# Antibody Fv design against a Bacillaceae S4 domain-containing protein

The target is an S4 domain-containing protein from Bacillaceae.

Target sequence: VQVVEIRDDTVSSLRLDAICSSMSRQSRQKAQVLVKNGLVKVNWKVIEDPSYALAEGDMVSIRGFGRFRMKNIDGKTKKGKWRLTFEKQK

Starting Fv, numbered sequentially along each chain: VH: QVQLVESGGGLVQPGGSLRLSCAASGFTFSDHSMSWVRQAPGKGLEWVSAISGTGGYIYYADSVKGRFTISRDNSKNTLYLQMNSLRAEDTAVYYCARVVHGRGVGFRLDVWGQGTLVTVSS VL: QSALTQPASVSGSPGQSITISCTGTSSDIGDSNYLSWYQQHPGKAPKLMIYGVSNRPSGVSNRFSGSKSGNTASLTISGLQAGDEADYYCSSFNADENRFVFGTGTKVEIK

Computed backbone of the complex, before any changes:
Amino acid sequence: VQVVEIRDDTVSSLRLDAICSSMSRQSRQKAQVLVKNGLVKVNWKVIEDPSYALAEGDMVSIRGFGRFRMKNIDGKTKKGKWRLTFEKQK
Amino acid sequence: QVQLVESGGGLVQPGGSLRLSCAASGFTFSDHSMSWVRQAPGKGLEWVSAISGTGGYIYYADSVKGRFTISRDNSKNTLYLQMNSLRAEDTAVYYCARVVHGRGVGFRLDVWGQGTLVTVSS
Amino acid sequence: QSALTQPASVSGSPGQSITISCTGTSSDIGDSNYLSWYQQHPGKAPKLMIYGVSNRPSGVSNRFSGSKSGNTASLTISGLQAGDEADYYCSSFNADENRFVFGTGTKVEIK
């Protein structure tokens, strides 16, 4: 049985760098560097485009921070941020 | 094969209650928001309610707010709609549908069940 | 929130092209890319034909195309066939209000 941690967060955009910032708990700038340097995989493929759009169900691996699964994108808050839910795998 | 199957429809008197179920199979149910959409006989589609994959966010059309409750049981892969204080205008075929948002191209209802008929009549 | 406005019916001859309009507000259509079209044959559940304004799901013929201009979305069916005779609904998801809205529906008739 795989143990996962469920996390909810809000992000300013659905870009890979913004979501990686949430997943890794690093700044948006650091997350962008991780992506550009080839340290992020989406569905086991290296993605170096910080603007890459994630889909529900995507697996995201961030070297040094773990593996995550994108569960839901649930619309926006009143402040215009996107609601999302993901799992961190242990 | 992705499949949604509604049940629980029937004839009920005004002021009565019904609980609809939607059994899901062929996909990871908890990954998806789900929606109820209804269609009165001979009329168009009307969105009723939606619930996020974890159940943490719930939304209703104004016409049903306060009377209907959407819920889900992810361990049973089942979506529910509890309908209270039913009125004649709630008579419709009720569809459950899977909500998808992928790759920034927007929210859509990509899989629908066959529907279950609710008739509210004295 | 009012339904999106569609013509009650549109007709065409086999092999011709038709266009179905769907008009709403800027919040539902003009400023939104969360536009979809659904086909419904009598007695059947709706089927997703177009999403994200112009994208086709796998298995949907390229005879179906979607577009948007201002507050009007359009579905174009080219090379009309008997199997296209059905009701068609546009839909928008409003991310700011977290709701779907459907159009009034259009019956496509082949004459």

Every structure and binding outcome described here is a computational prediction, not a measurement.

## 1. Heavy-chain S30N and G53N

Asparagine replaces both heavy-chain Ser30, which hydrogen-bonds to target Lys71, and heavy-chain Gly53, which grazes target Asn72. The variant ranks far lower than the starting design, which remains the current lead. No reliable complex emerges, and the original contacts do not explain so large a loss.

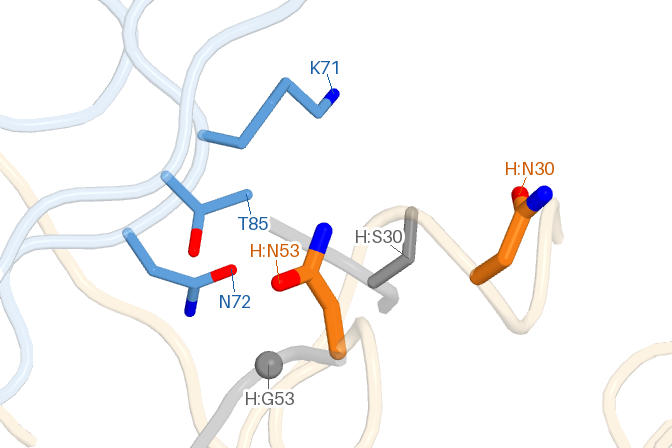
Heavy-chain S30N and G53N near target Lys71, Asn72 and Thr85, with old side chains gray, new ones orange and target residues blue. Dashes in these pictures mark polar contacts in a single prediction; the description keeps to bonds found in a majority of the models.

## 2. Heavy-chain F107L and light-chain N98Q

Heavy-chain Phe107 rests against target Ile73, Asp74 and Trp82, while light-chain Asn98 contacts target Gly75 and hydrogen-bonds to the Lys76 backbone. Changing them to leucine and glutamine is predicted to impair binding severely. The Fv cannot be placed with confidence. Leucine may cover less surface than the ring, or the longer amide may overshoot its partner.

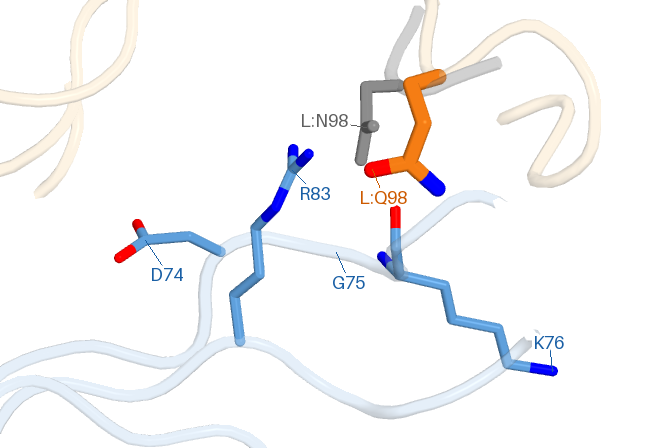
Light-chain N98Q, overlaid on the earlier pose, near target Gly75 and Lys76.

## 3. Heavy-chain G53S and F107I

Heavy-chain Gly53, beside target Asn72, becomes serine, and heavy-chain Phe107, against target Ile73, Asp74 and Trp82, becomes isoleucine. This pair underperforms in silico by a wide margin. Its binding geometry is unresolved, but a branched aliphatic side chain may be a poor substitute for a flat ring next to tryptophan.

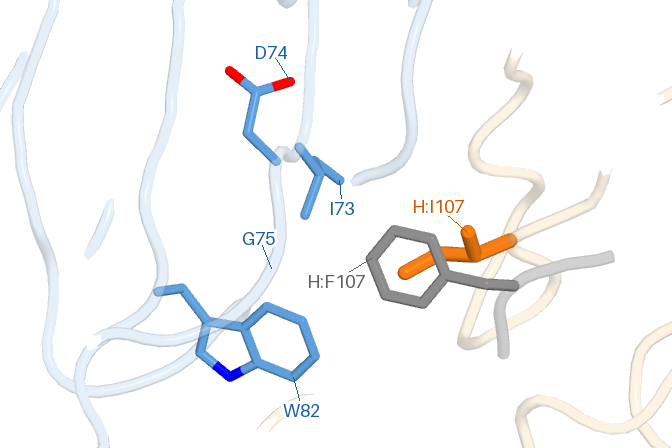
Heavy-chain F107I beside target Ile73, Asp74 and Trp82.

## 4. Heavy-chain D31K and Y59F

D31K reverses the charge of heavy-chain Asp31, which forms salt bridges with target Arg69 and Lys71 and a backbone hydrogen bond to Asn72. Y59F removes the hydroxyl of heavy-chain Tyr59, a hydrogen-bond partner of target Arg83. Together they are predicted to be strongly deleterious, leaving no dependable model. Repulsion between positive charges and the missing hydroxyl could both contribute.

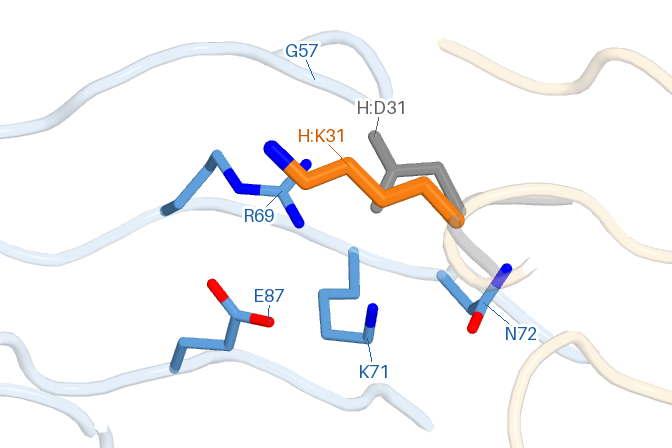
Heavy-chain D31K, overlaid on the earlier pose, near target Arg69, Lys71 and Asn72.

## 5. Heavy-chain S30N and G56K

Heavy-chain Ser30, hydrogen-bonded to target Lys71, becomes asparagine, and heavy-chain Gly56, which has no consistent target contact, becomes lysine. The combination is predicted to improve binding greatly and becomes the current lead.

Heavy-chain Asn30 keeps the bond to target Lys71, and the new lysine forms a salt bridge with target Asp8. Target Asp74 gains packing and a hydrogen bond from heavy-chain Tyr59 while losing contact with heavy-chain Tyr57, and heavy-chain His101 now meets target Ala55. Pairing an additional acidic residue plausibly helps, although neither change is tested alone.

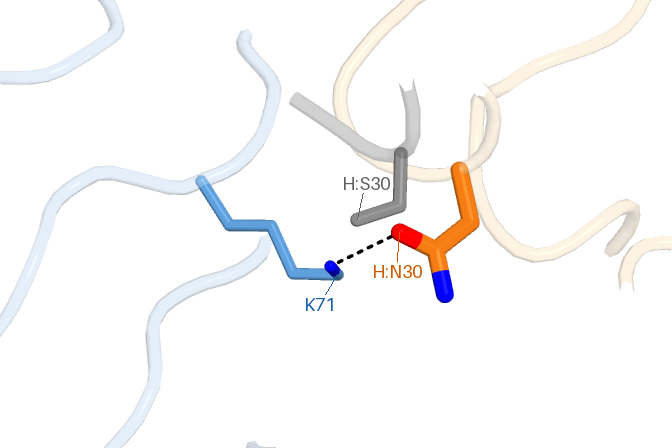
Heavy-chain S30N beside target Lys71.

## 6. Heavy-chain Y57E and F107N

Heavy-chain Tyr57 lies against target Arg83, and heavy-chain Phe107 against target Ile73, Asp74 and Trp82. With glutamate and asparagine in their places, the design ranks far lower than the current lead. Its contacts cannot be assigned reliably. Although glutamate could pair with arginine, two smaller polar groups probably cannot replace the packing of two rings.

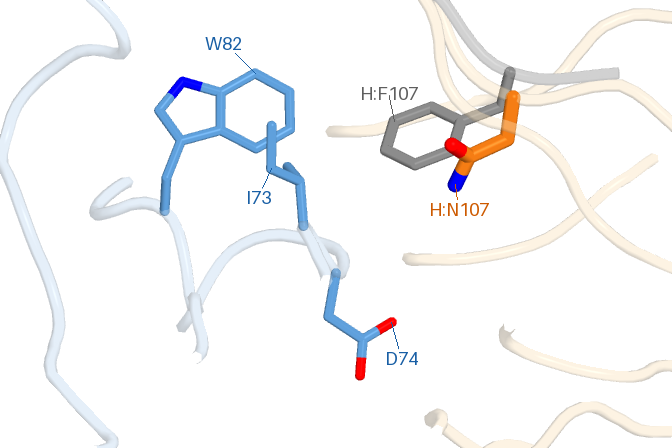
Heavy-chain F107N, overlaid on the earlier pose, near target Ile73, Asp74 and Trp82.

## 7. Heavy-chain K56L and Y59N

Leucine replaces heavy-chain Lys56, the salt-bridge partner of target Asp8. Asparagine replaces heavy-chain Tyr59, which lies against target Asp74 and hydrogen-bonds to it and to Arg83. These changes are predicted to diminish binding sharply, and no convincing complex results. Leucine cannot form the ion pair, and asparagine is probably too short to reach the tyrosine's partners.

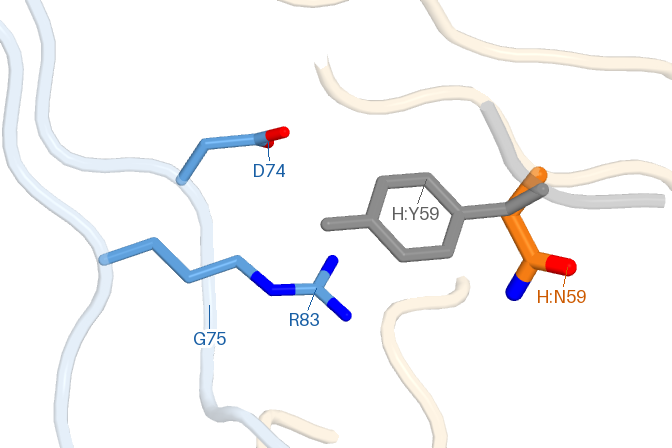
Heavy-chain Y59N near target Asp74, Gly75 and Arg83.

## 8. Heavy-chain G53S and H101L

In the current lead, heavy-chain Gly53 makes a backbone hydrogen bond to target Asn72. Heavy-chain His101 contacts target Ala55, Glu56 and Ile73, with a backbone hydrogen bond to Glu56. The variant carrying serine and leucine here greatly underperforms in silico.

The serine hydrogen-bonds to target Asn72. The leucine still touches target Glu56 and Ile73 but loses the backbone bond and the Ala55 contact. Heavy-chain Ser33 and Tyr59 also lose hydrogen bonds to target Asn72 and Asp74, respectively. A thinner polar network may be responsible.

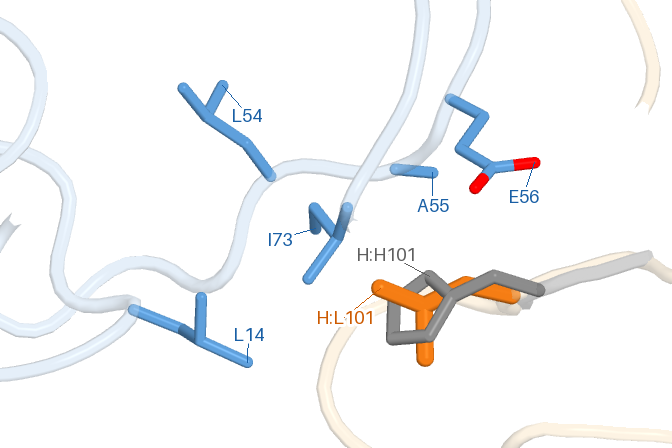
Heavy-chain H101L among target Ala55, Glu56 and Ile73.

## 9. Heavy-chain Y57S and R103K

Heavy-chain Tyr57, against target Arg83, becomes serine. Lysine replaces heavy-chain Arg103, which forms a salt bridge with target Asp58 and both contacts and hydrogen-bonds to Tyr52 and Ala53, the latter at its backbone. The pair is predicted to be highly deleterious, with the Fv's placement uncertain. Lysine keeps the charge but may not reproduce arginine's hydrogen bonds, while serine offers little packing surface.

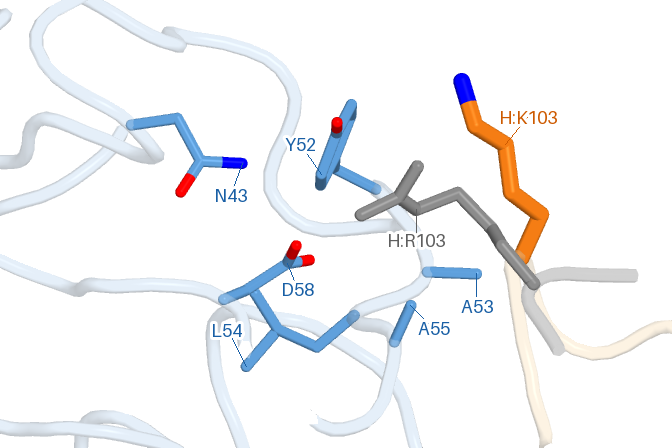
Heavy-chain R103K near target Tyr52, Ala53 and Asp58.

## 10. Heavy-chain T54S and Y59Q

Heavy-chain Thr54 only brushes target Thr85, whereas heavy-chain Tyr59 hydrogen-bonds to target Asp74 and Arg83. Substituting serine and glutamine is predicted to impair binding heavily. No trustworthy structure is obtained. Alongside the phenylalanine and asparagine variants, this suggests that heavy-chain position 59 needs both ring and hydroxyl, though each came with a second change.

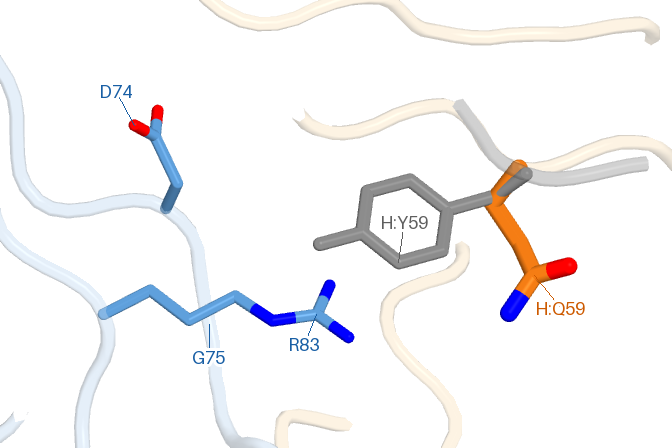
Heavy-chain Y59Q near target Asp74, Gly75 and Arg83.

## 11. Heavy-chain S33N and V100L

Heavy-chain Ser33, hydrogen-bonded to target Asn72, becomes asparagine, and heavy-chain Val100, in marginal contact with target Glu56, becomes leucine. The changes are predicted to be roughly neutral and are not kept.

The asparagine retains the bond and adds one to the target Ile73 backbone, while the leucine finds no stable partner. Heavy-chain Gly53 and Tyr59 lose hydrogen bonds to target Asn72 and Asp74, perhaps offsetting the gain.

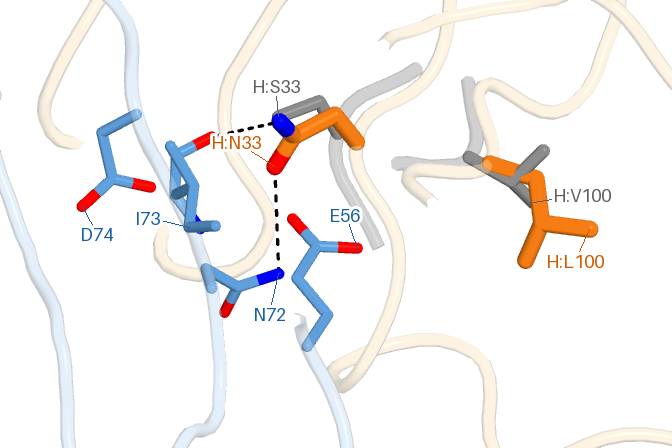
Heavy-chain S33N and V100L near target Glu56, Asn72 and Ile73.

## 12. Heavy-chain S33G and light-chain N98Y

Glycine replaces heavy-chain Ser33, which bonds to target Asn72, and tyrosine replaces light-chain Asn98, which engages target Gly75 and the Lys76 backbone. The design ranks lower than the current lead.

The glycine scarcely reaches target Asn72, and the tyrosine rests on target Asp74 instead of bonding to Lys76. Heavy-chain Tyr59 also loses its hold on target Asp74. The new packing apparently does not repay the lost hydrogen bonds.

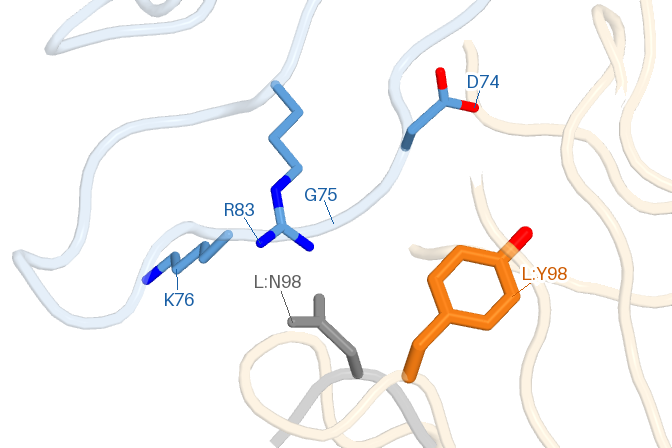
Light-chain N98Y near target Asp74, Gly75 and Lys76.

## 13. Heavy-chain S33H and G102S

Heavy-chain Ser33, the partner of target Asn72, becomes histidine, and heavy-chain Gly102, which skims target Ala55, becomes serine. The variant ranks about level with the current lead, which is retained.

The histidine contacts target Asn72 and Asp74 and hydrogen-bonds to the Ile73 backbone, while the new serine stays peripheral. Heavy-chain Gly53 and Tyr59 lose the same bonds as in trial 11, again suggesting an even exchange.

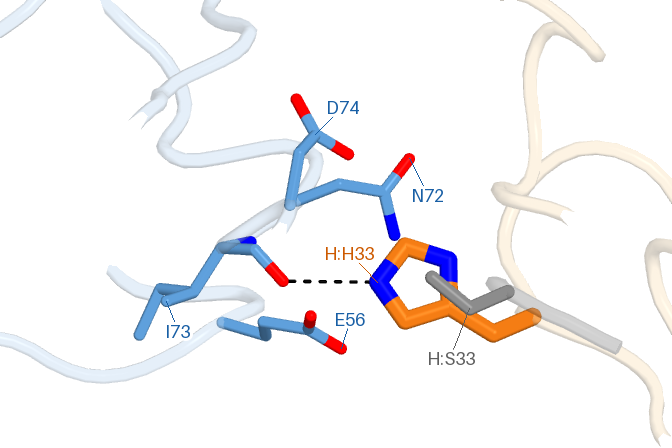
Heavy-chain S33H near target Asn72, Ile73 and Asp74.

## 14. Heavy-chain Y57F and R103F

Phenylalanine replaces both heavy-chain Tyr57, against target Arg83, and heavy-chain Arg103, which engages target Tyr52, Ala53 and Asp58. Binding is predicted to diminish steeply, and the complex is poorly defined. The first change preserves a ring, but the second removes a charge and several hydrogen-bond donors. That may be the costlier loss, although the trial cannot separate them.

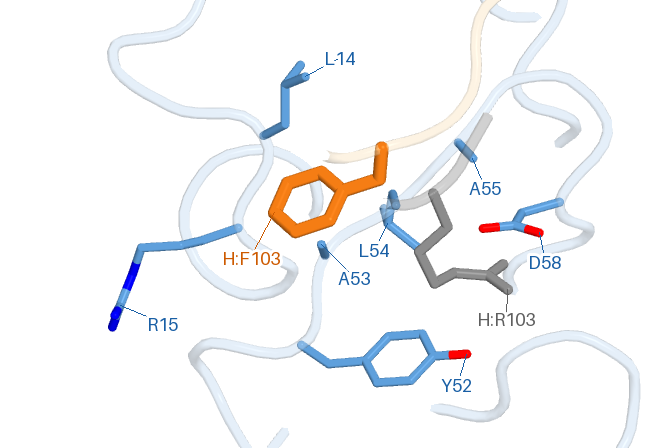
Heavy-chain R103F, overlaid on the earlier pose, near target Tyr52, Ala53 and Asp58.

## 15. Heavy-chain G53N and V99R

Heavy-chain Gly53, whose backbone bonds to target Asn72, becomes asparagine, and heavy-chain Val99, without a persistent target contact, becomes arginine. The variant far outperforms the current lead in silico and replaces it.

The asparagine lies against target Asn72 and hydrogen-bonds to Thr85. The arginine contacts target Asp74 and hydrogen-bonds to the Ile73 and Asp74 backbone, and heavy-chain Asp31 regains its backbone bond to target Asn72. Both new side chains probably help by reaching polar groups their predecessors could not. This design contains both changes from trial 1, so their effect appears to depend on the surrounding sequence.

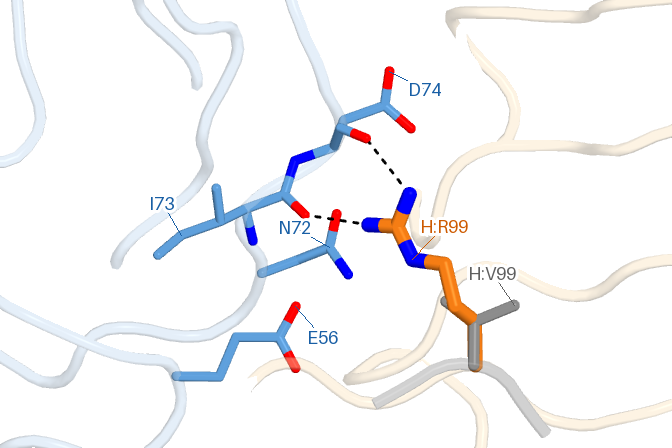
Heavy-chain V99R near target Asn72, Ile73 and Asp74.

## The final design and what the predictions favor

The best design comes from trial 15, carries heavy-chain S30N, G53N, G56K and V99R, and ranks far higher than the start, with a confidently modelled interface.

Final sequence: VH: QVQLVESGGGLVQPGGSLRLSCAASGFTFNDHSMSWVRQAPGKGLEWVSAISNTGKYIYYADSVKGRFTISRDNSKNTLYLQMNSLRAEDTAVYYCARRVHGRGVGFRLDVWGQGTLVTVSS VL: QSALTQPASVSGSPGQSITISCTGTSSDIGDSNYLSWYQQHPGKAPKLMIYGVSNRPSGVSNRFSGSKSGNTASLTISGLQAGDEADYYCSSFNADENRFVFGTGTKVEIK

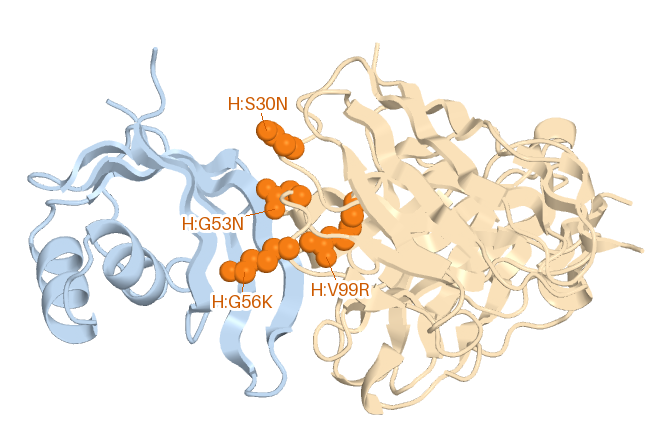
The final complex, with the target pale blue, the binder pale orange and side chains that differ from the start as orange spheres.

The predictions favor extensive hydrogen bonding along the target strand from Lys71 to Lys76. Heavy-chain Asn30, Ser33 and the long Arg99 supply it, together with light-chain Asn98 and the light-chain Ala95 backbone, while heavy-chain Asn53 reaches target Thr85. They also favor complementary charges: heavy-chain Asp31 facing target Arg69 and Lys71, heavy-chain Lys56 facing target Asp8, and heavy-chain Arg103 facing target Asp58.

Rings provide much of the packing, with heavy-chain Phe107 on target Ile73 and Trp82, heavy-chain Tyr57 and Tyr59 at target Arg83 and Asp74, and heavy-chain His101 on target Ala55 and Glu56. Heavy-chain position 33 appears to accept several polar side chains.

Because every trial pairs two changes, these preferences remain inferences. The predictions argue against removing those rings, reversing or erasing paired charges, replacing heavy-chain Arg103 even with lysine, or enlarging light-chain Asn98. They favor keeping that core and adding polar or charged side chains at lightly engaged positions within reach of a complementary target group.